# Fitting a minibinder to the cAMP receptor protein

This site on the gammaproteobacterial cAMP receptor protein mixes oily and charged chemistry. Methionines, leucines and aromatic rings lie among arginines and acidic side chains, so a binder has to cover the greasy patches without stranding a charge.

The target sequence: MLPDKLRILQDMPIFGGVNKATLNSILDKAKSVEVIKGGYFFREGDLDNSIYIIEQGEVAVYRYWNGNRYKLRELHEGDCFGEMALMDCKPRSAEVVALVDSSAIQVTAAQLAELYNTDSDQYTLIYMNLGREVCRRLREADSRLFVQDVESGELS

The starting design, an 85-residue helical minibinder: MYELLRLLQSLLSKALKKFPKSNKEEVIEFFFAFFQLAFEFVDFVEERAARGGSSDDDEEERDPRAARLLERLDRFEERFERLLQ

Computed backbone of the complex, before any changes:
Amino acid sequence: MLPDKLRILQDMPIFGGVNKATLNSILDKAKSVEVIKGGYFFREGDLDNSIYIIEQGEVAVYRYWNGNRYKLRELHEGDCFGEMALMDCKPRSAEVVALVDSSAIQVTAAQLAELYNTDSDQYTLIYMNLGREVCRRLREADSRLFVQDVESGELS
Amino acid sequence: MYELLRLLQSLLSKALKKFPKSNKEEVIEFFFAFFQLAFEFVDFVEERAARGGSSDDDEEERDPRAARLLERLDRFEERFERLLQ
């Protein structure tokens, strides 16, 4: 029925190896959220327990430290954001801004929790894929920092 | 920080091999604790990278945030020792 959305999910790393029945179940309950350029998917402090998977567009993730705003990363179609709220149930620690008109699939923590009860192997697979993505992002950030330290002579 | 990244990836890989033999509650607790720890490491590293790696001052010292994160990593490994053997 919505084959473009199914294909988008199938190509996402978070859903690697996830079967079609599980993906359709997620899509049946998920909402597509649209945010115009310059708008926010969420702000720091929001009480939102969803992950978002970018369908179209680009977003930037920012966080504040000591009153200063820092861009942590830019995300594109197929990337996900907001995943920290799934695990710690804390207010958002970052804000996500649409760099262009963007849309994302919103999947709530409740939807994923239901999956645990109906197909725990698929639940485990999704969370393992998410863990791999977090580690990949950490490696990318650490590589950037390592290059900066070498260029400044701090890692000699 | 590079060794920390390799360590986190290793922990996840070790646990994956044990999940078929683990009960569901143990799997859920592992993921909650793992992601809490991993996101704090991501937050720490990404903050430093976003600031341009200019850590000549306070951040080149033994950063207490890094020490606390490493201690939490040790506790995580102890808590889930059976999954991480």

Nothing here is measured in a lab: structures and outcomes alike are computed predictions. Each mutant alters the binder and is compared with the best design so far.

## 1. What does leucine do at position 35?

Phe35Leu shrinks a side chain lying against the target's Met87, Tyr127, Leu130, Gly131 and Val134. The mutant ranks about the same, so Phe35 stays. Leucine keeps those contacts except Gly131, apparently enough in this setting, while binder Lys24 loses touch with target Ser120.

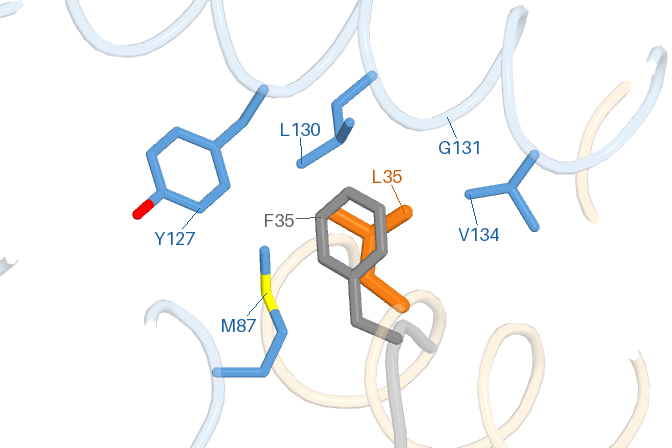
Phe35Leu beside Met87, Tyr127, Leu130, Gly131 and Val134, with the old side chain gray, the new one orange and target residues blue. The close-ups each come from a single predicted structure, whose polar contacts are dashed; the discussion ignores those that don't recur across predictions.

## 2. How do Lys24Met, Phe32Ser and Glu60Asn fare together?

Lys24 rests on the target's Tyr116 and Ser120, Phe32 grazes Leu86 and Met87, and Glu60 has no steady partner. The combination ranks lower, with no reliable predicted pose. Losing lysine's charge could matter, but the mutations cannot be separated.

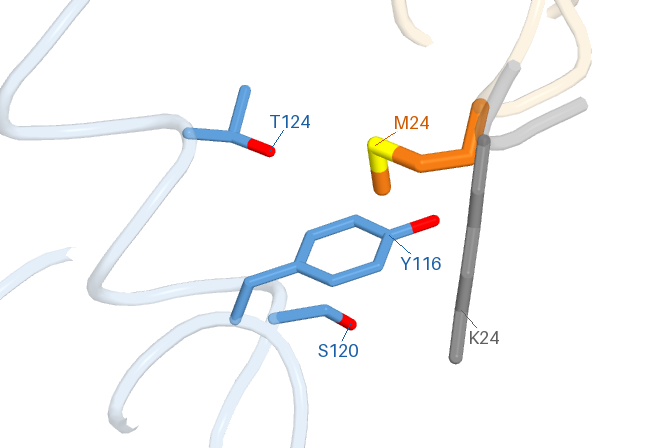
Lys24Met near target Tyr116, Ser120 and Thr124.

## 3. Does the length of the acid at 56 matter?

Asp56Glu lengthens a third-helix residue with no lasting target contact. The ranking holds level, and Asp56 remains. The mutant's pose is uncertain, but keeping the same charge at an unengaged position plausibly changes little.

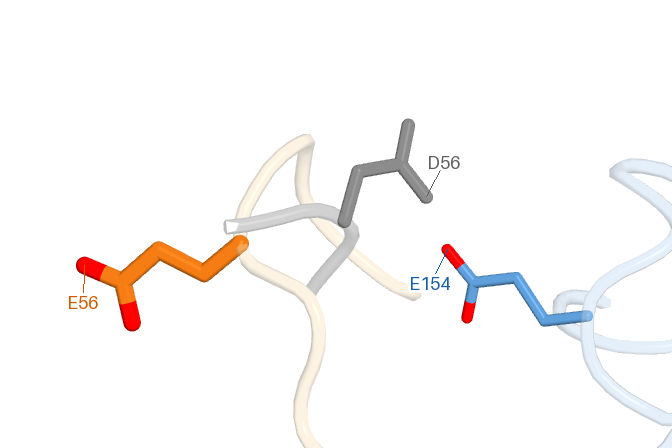
Asp56Glu, laid onto the earlier design's pose, with target Glu154.

## 4. What about isoleucine at 24?

Lys24Ile changes only the lysine against the target's Tyr116 and Ser120. It ranks lower and cannot be placed with confidence. A branched hydrocarbon may be a poor substitute for a flexible, charged chain beside these polar groups.

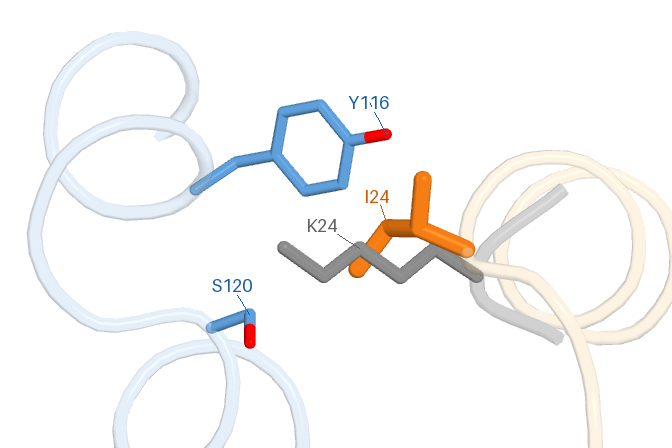
Lys24Ile beside target Tyr116 and Ser120.

## 5. And isoleucine at 51?

Arg51Ile replaces an arginine that leans on the target's Tyr70. This mutant ranks higher and becomes the best design so far. Ile51 sits against target Trp65, suggesting that this aromatic patch on the strands suits a compact nonpolar partner.

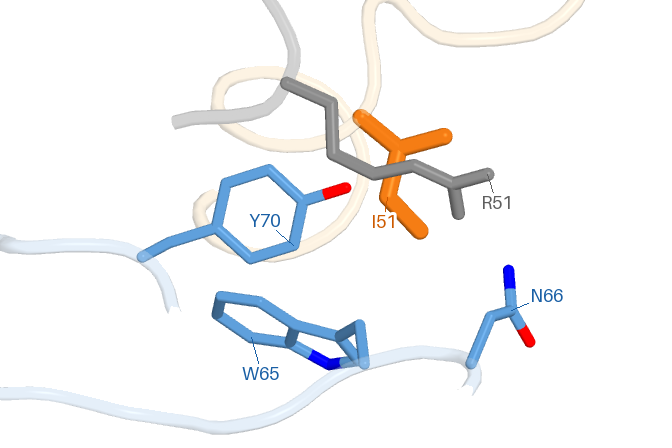
Arg51Ile with target Trp65, Asn66 and Tyr70.

## 6. What happens when several hydrophobic residues change shape?

Phe31Ile, Val45Phe and Ala50Ile arrive together. On the target, Phe31 touches Tyr127 and Met128, Val45 touches Leu138 and Ala141, and Ala50 touches Trp65 and Tyr70. The result ranks lower, with its placement unresolved. Either the lost ring or crowding at the smaller positions could be responsible.

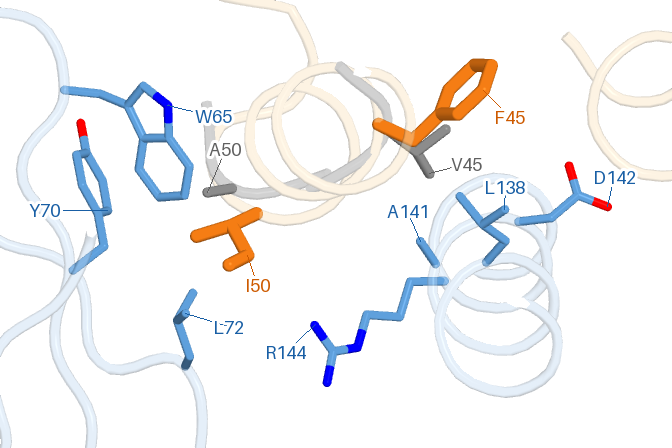
Ala50Ile and Val45Phe among target Trp65, Tyr70, Leu138 and Ala141.

## 7. How does an acid fare at 24?

Lys24Asp reverses the charge next to the target's Tyr116 and Ser120. It ranks far lower, and no dependable pose emerges. Every replacement tried here removes the positive charge and shortens the side chain, so lysine's charge, reach or both probably matter.

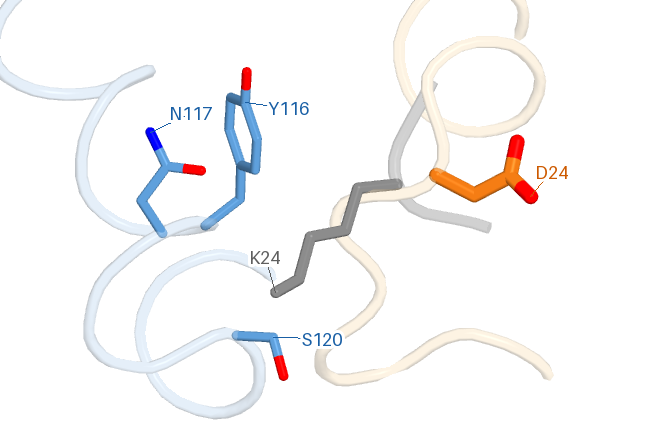
Lys24Asp, laid onto the earlier design's pose, near target Tyr116, Asn117 and Ser120.

## 8. What does threonine do at 49?

Ala49Thr enlarges a residue that touches the target's Leu145 and hydrogen-bonds to Gln148 through backbone. The mutant ranks lower, without a trustworthy pose. Threonine may crowd the target's loop, and it is generally less suited to helices than alanine.

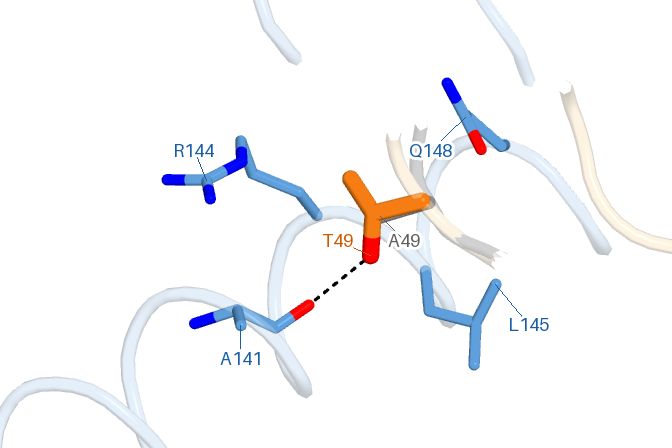
Ala49Thr with target Ala141, Arg144, Leu145 and Gln148.

## 9. What comes of Phe31Tyr, Ser55Leu and Glu59Met?

Phe31 lies against the target's Tyr127 and Met128, while Ser55 and Glu59 make no consistent contact. Together the mutations rank lower and leave the pose uncertain. A hydroxyl in a greasy contact could be costly, as could exposing new hydrophobic side chains.

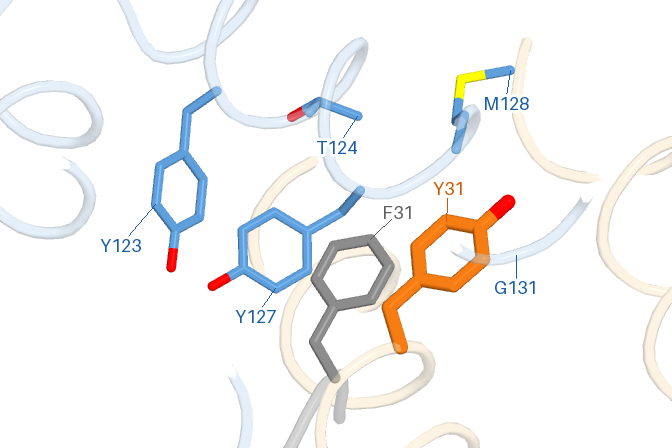
Phe31Tyr near target Thr124, Tyr127 and Met128.

## 10. What if Phe32, Phe39 and Glu61 all change?

The mutations are Phe32Asn, Phe39Arg and Glu61Ser. Phe32 only brushes the target's Leu86, Phe39 covers Glu83, Met84, Met87 and Val134, and Glu61 has no regular partner. Ranking higher, this mutant takes over as the best design so far.

Arg39 still touches Met84 and adds a salt bridge to target Asp88, while Asn32 and Ser61 make no steady contact. The bridge is a plausible cause, though this mutant alone cannot assign credit.

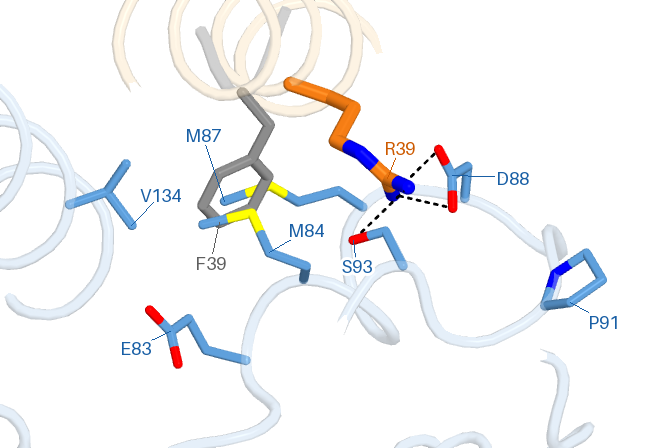
Phe39Arg with target Glu83, Met84, Met87, Asp88 and Val134.

## 11. How does leucine compare with arginine at 39?

Arg39Leu removes the side chain that touches the target's Met84 and pairs with Asp88. The design ranks lower. Leucine reaches Met84, Met87 and Val134 but cannot form the bridge, and the binder's Gln9, Leu12 and Phe19 also lose contacts. This single change supports the idea that charge pairing is worth more here than extra grease.

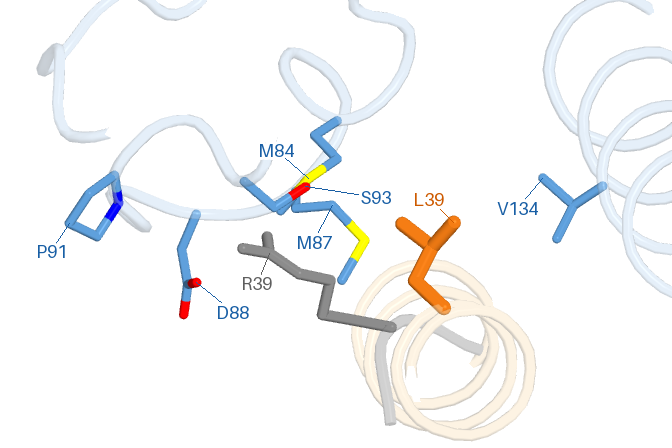
Arg39Leu with target Met84, Met87, Asp88 and Val134.

## 12. What does a larger ring do at 31?

Phe31Trp enlarges the ring now resting on the target's Thr124, Tyr127 and Met128. It ranks lower, with no convincing placement. Since the mutants carrying isoleucine and tyrosine also fell, the site may fit phenylalanine's shape closely.

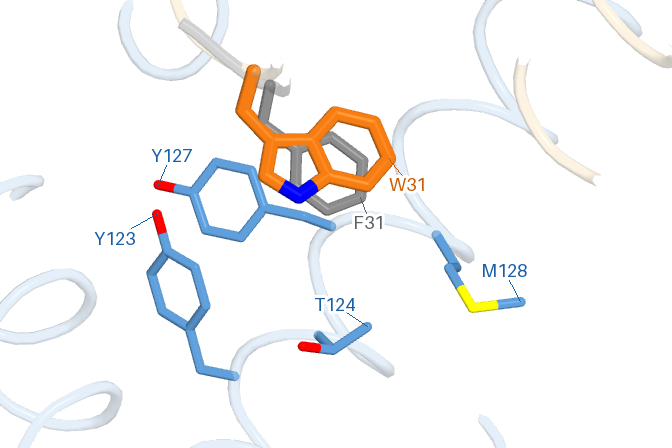
Phe31Trp beside target Tyr123, Thr124, Tyr127 and Met128.

## 13. And proline at 31?

Phe31Pro replaces that same ring against the target's Thr124, Tyr127 and Met128. This one ranks far lower, and its pose is unsettled. Proline removes the aromatic surface and lacks a backbone NH, so it probably disrupts the second helix too.

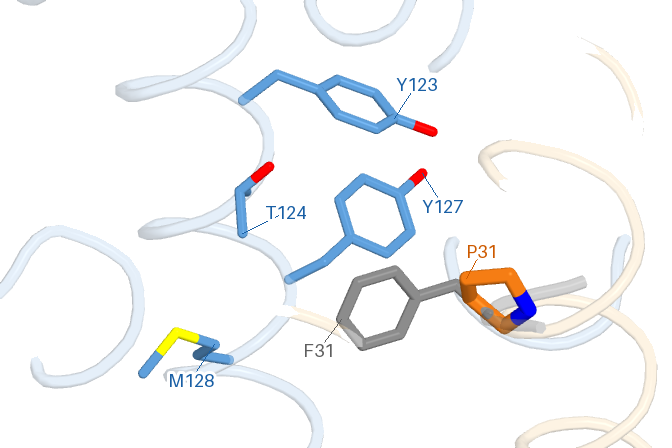
Phe31Pro beside target Tyr123, Thr124, Tyr127 and Met128.

## 14. What does Phe35Leu do in the current design?

Phe35 now touches the target's Met87, Leu130 and Gly131. This time Phe35Leu ranks far lower and yields no reliable pose. Perhaps Phe39, one helical turn away, once compensated for the smaller side chain, although other positions have changed too. A mutation's effect can depend on its background.

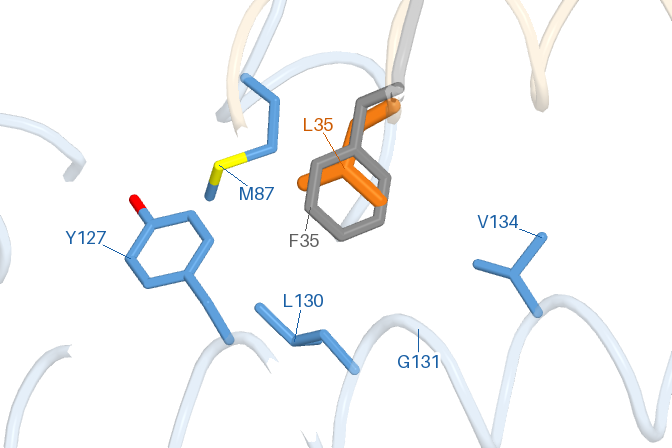
Phe35Leu with target Met87, Tyr127, Leu130, Gly131 and Val134.

## 15. Glutamate or leucine at 47?

Glu47Leu puts a hydrocarbon where glutamate lies against the target's Trp65. The mutant ranks lower, its placement in doubt. The known contact does not explain this, though the acid may complement the nearby target Arg63.

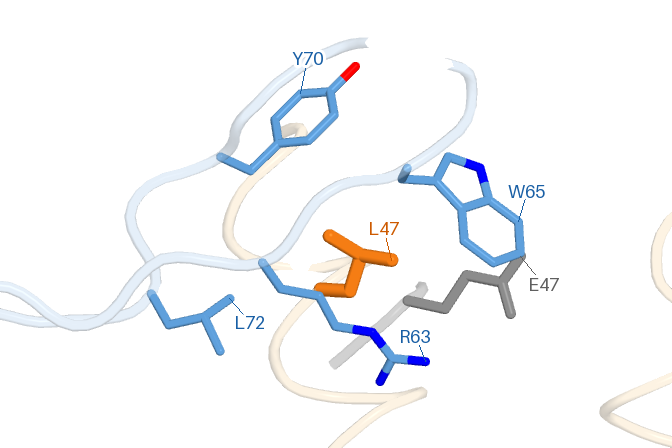
Glu47Leu near target Arg63, Trp65, Tyr70 and Leu72.

## 16. How does a ring behave at 8?

Leu8Phe enlarges a first-helix residue touching the target's Cys135. It ranks lower. Phe8 meets target Leu138 instead, binder Gln9 loses its hydrogen bond to Arg139, and binder Leu12 leaves Met128 and Arg132. The added bulk seems to shift the helix.

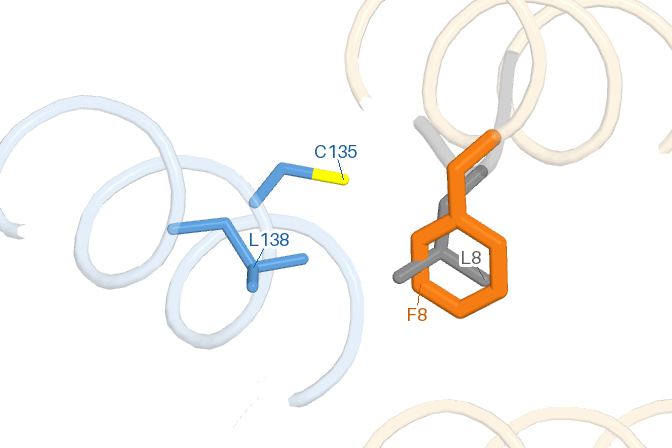
Leu8Phe with target Cys135 and Leu138.

## 17. What about tyrosine at 12?

Leu12Tyr changes the residue nestled against the target's Met128, Gly131 and Arg132. The outcome is a lower ranking. Tyr12 hydrogen-bonds to Met128's backbone and touches Gly131 and Cys135, but that apparently does not make up for leucine's fit.

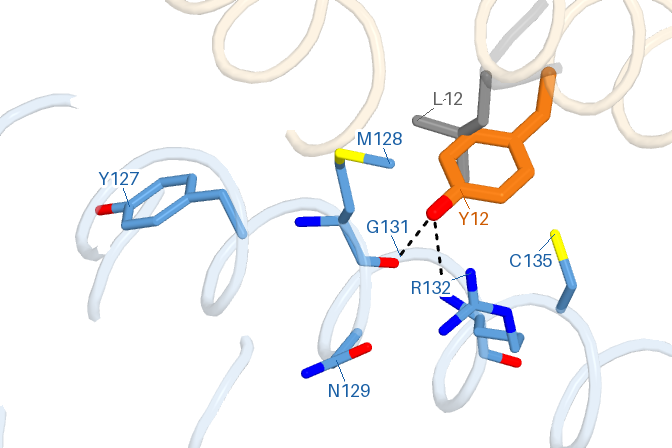
Leu12Tyr with target Met128, Gly131, Arg132 and Cys135.

## 18. What does an acid do at 5?

Leu5Asp puts a charge where leucine contacts the target's Leu138 and Phe146. The mutant ranks far higher and is carried forward. Asp5 forms a salt bridge with target Arg139 and a hydrogen bond with Ser143, while touching Cys135 and Leu138.

Those polar pairings likely outweigh the costs: binder Gln9 loses Cys135 and Arg139, binder Phe19 loses Met128, and binder Arg6 comes close to the like-charged Arg139.

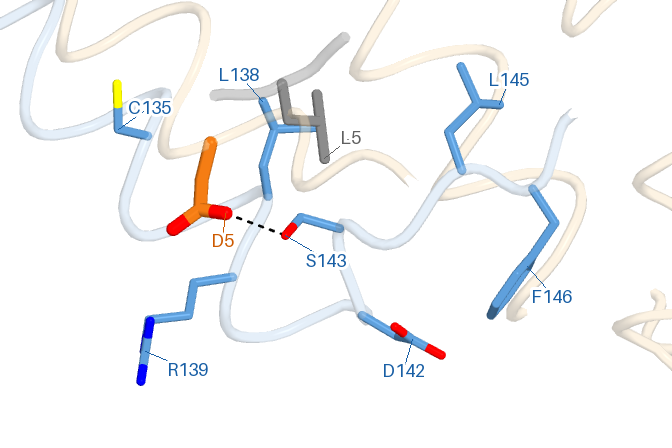
Leu5Asp with target Cys135, Leu138, Arg139, Ser143 and Phe146.

## What this target wants

The best design overall carries Leu5Asp, Phe32Asn, Phe39Arg, Arg51Ile and Glu61Ser. It ranks far higher than the start and has a confidently predicted interface, though whether it really binds is unknown.

Its sequence: MYELDRLLQSLLSKALKKFPKSNKEEVIEFFNAFFQLAREFVDFVEERAAIGGSSDDDEESRDPRAARLLERLDRFEERFERLLQ

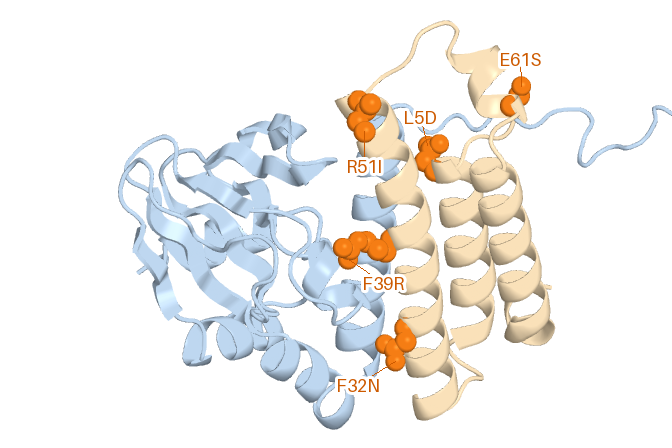
The final complex, with the target pale blue, the binder pale orange and side chains that differ from the start as orange spheres.

The predictions favor a closely fitted hydrophobic center. The binder's Phe31 and Phe35, with Leu8 and Leu12, cover the target helix from Thr124 to Leu138. At one edge, a nonpolar Ile51 joins Ala50 against target Trp65 and Tyr70.

Around that center, they favor matched charges: an acid at binder position 5 for target Arg139, and arginine at 39 for Asp88. Lys24, which hydrogen-bonds to target Asn117 in the final model, and Glu47 both look worth keeping. Binder Asp43 and Glu46 also pair with target arginines, and the binder's N-terminus and later helices meet the loop around Leu145, but what these contacts contribute is not isolated.

The predictions argue against rings at 8 or 12, replacing Phe31 (especially with proline), shrinking Phe35 in the later design, threonine at 49 and an acid at 24. They also discourage adding grease by default, since leucine ranks below a charged residue at 5, 39 and 47.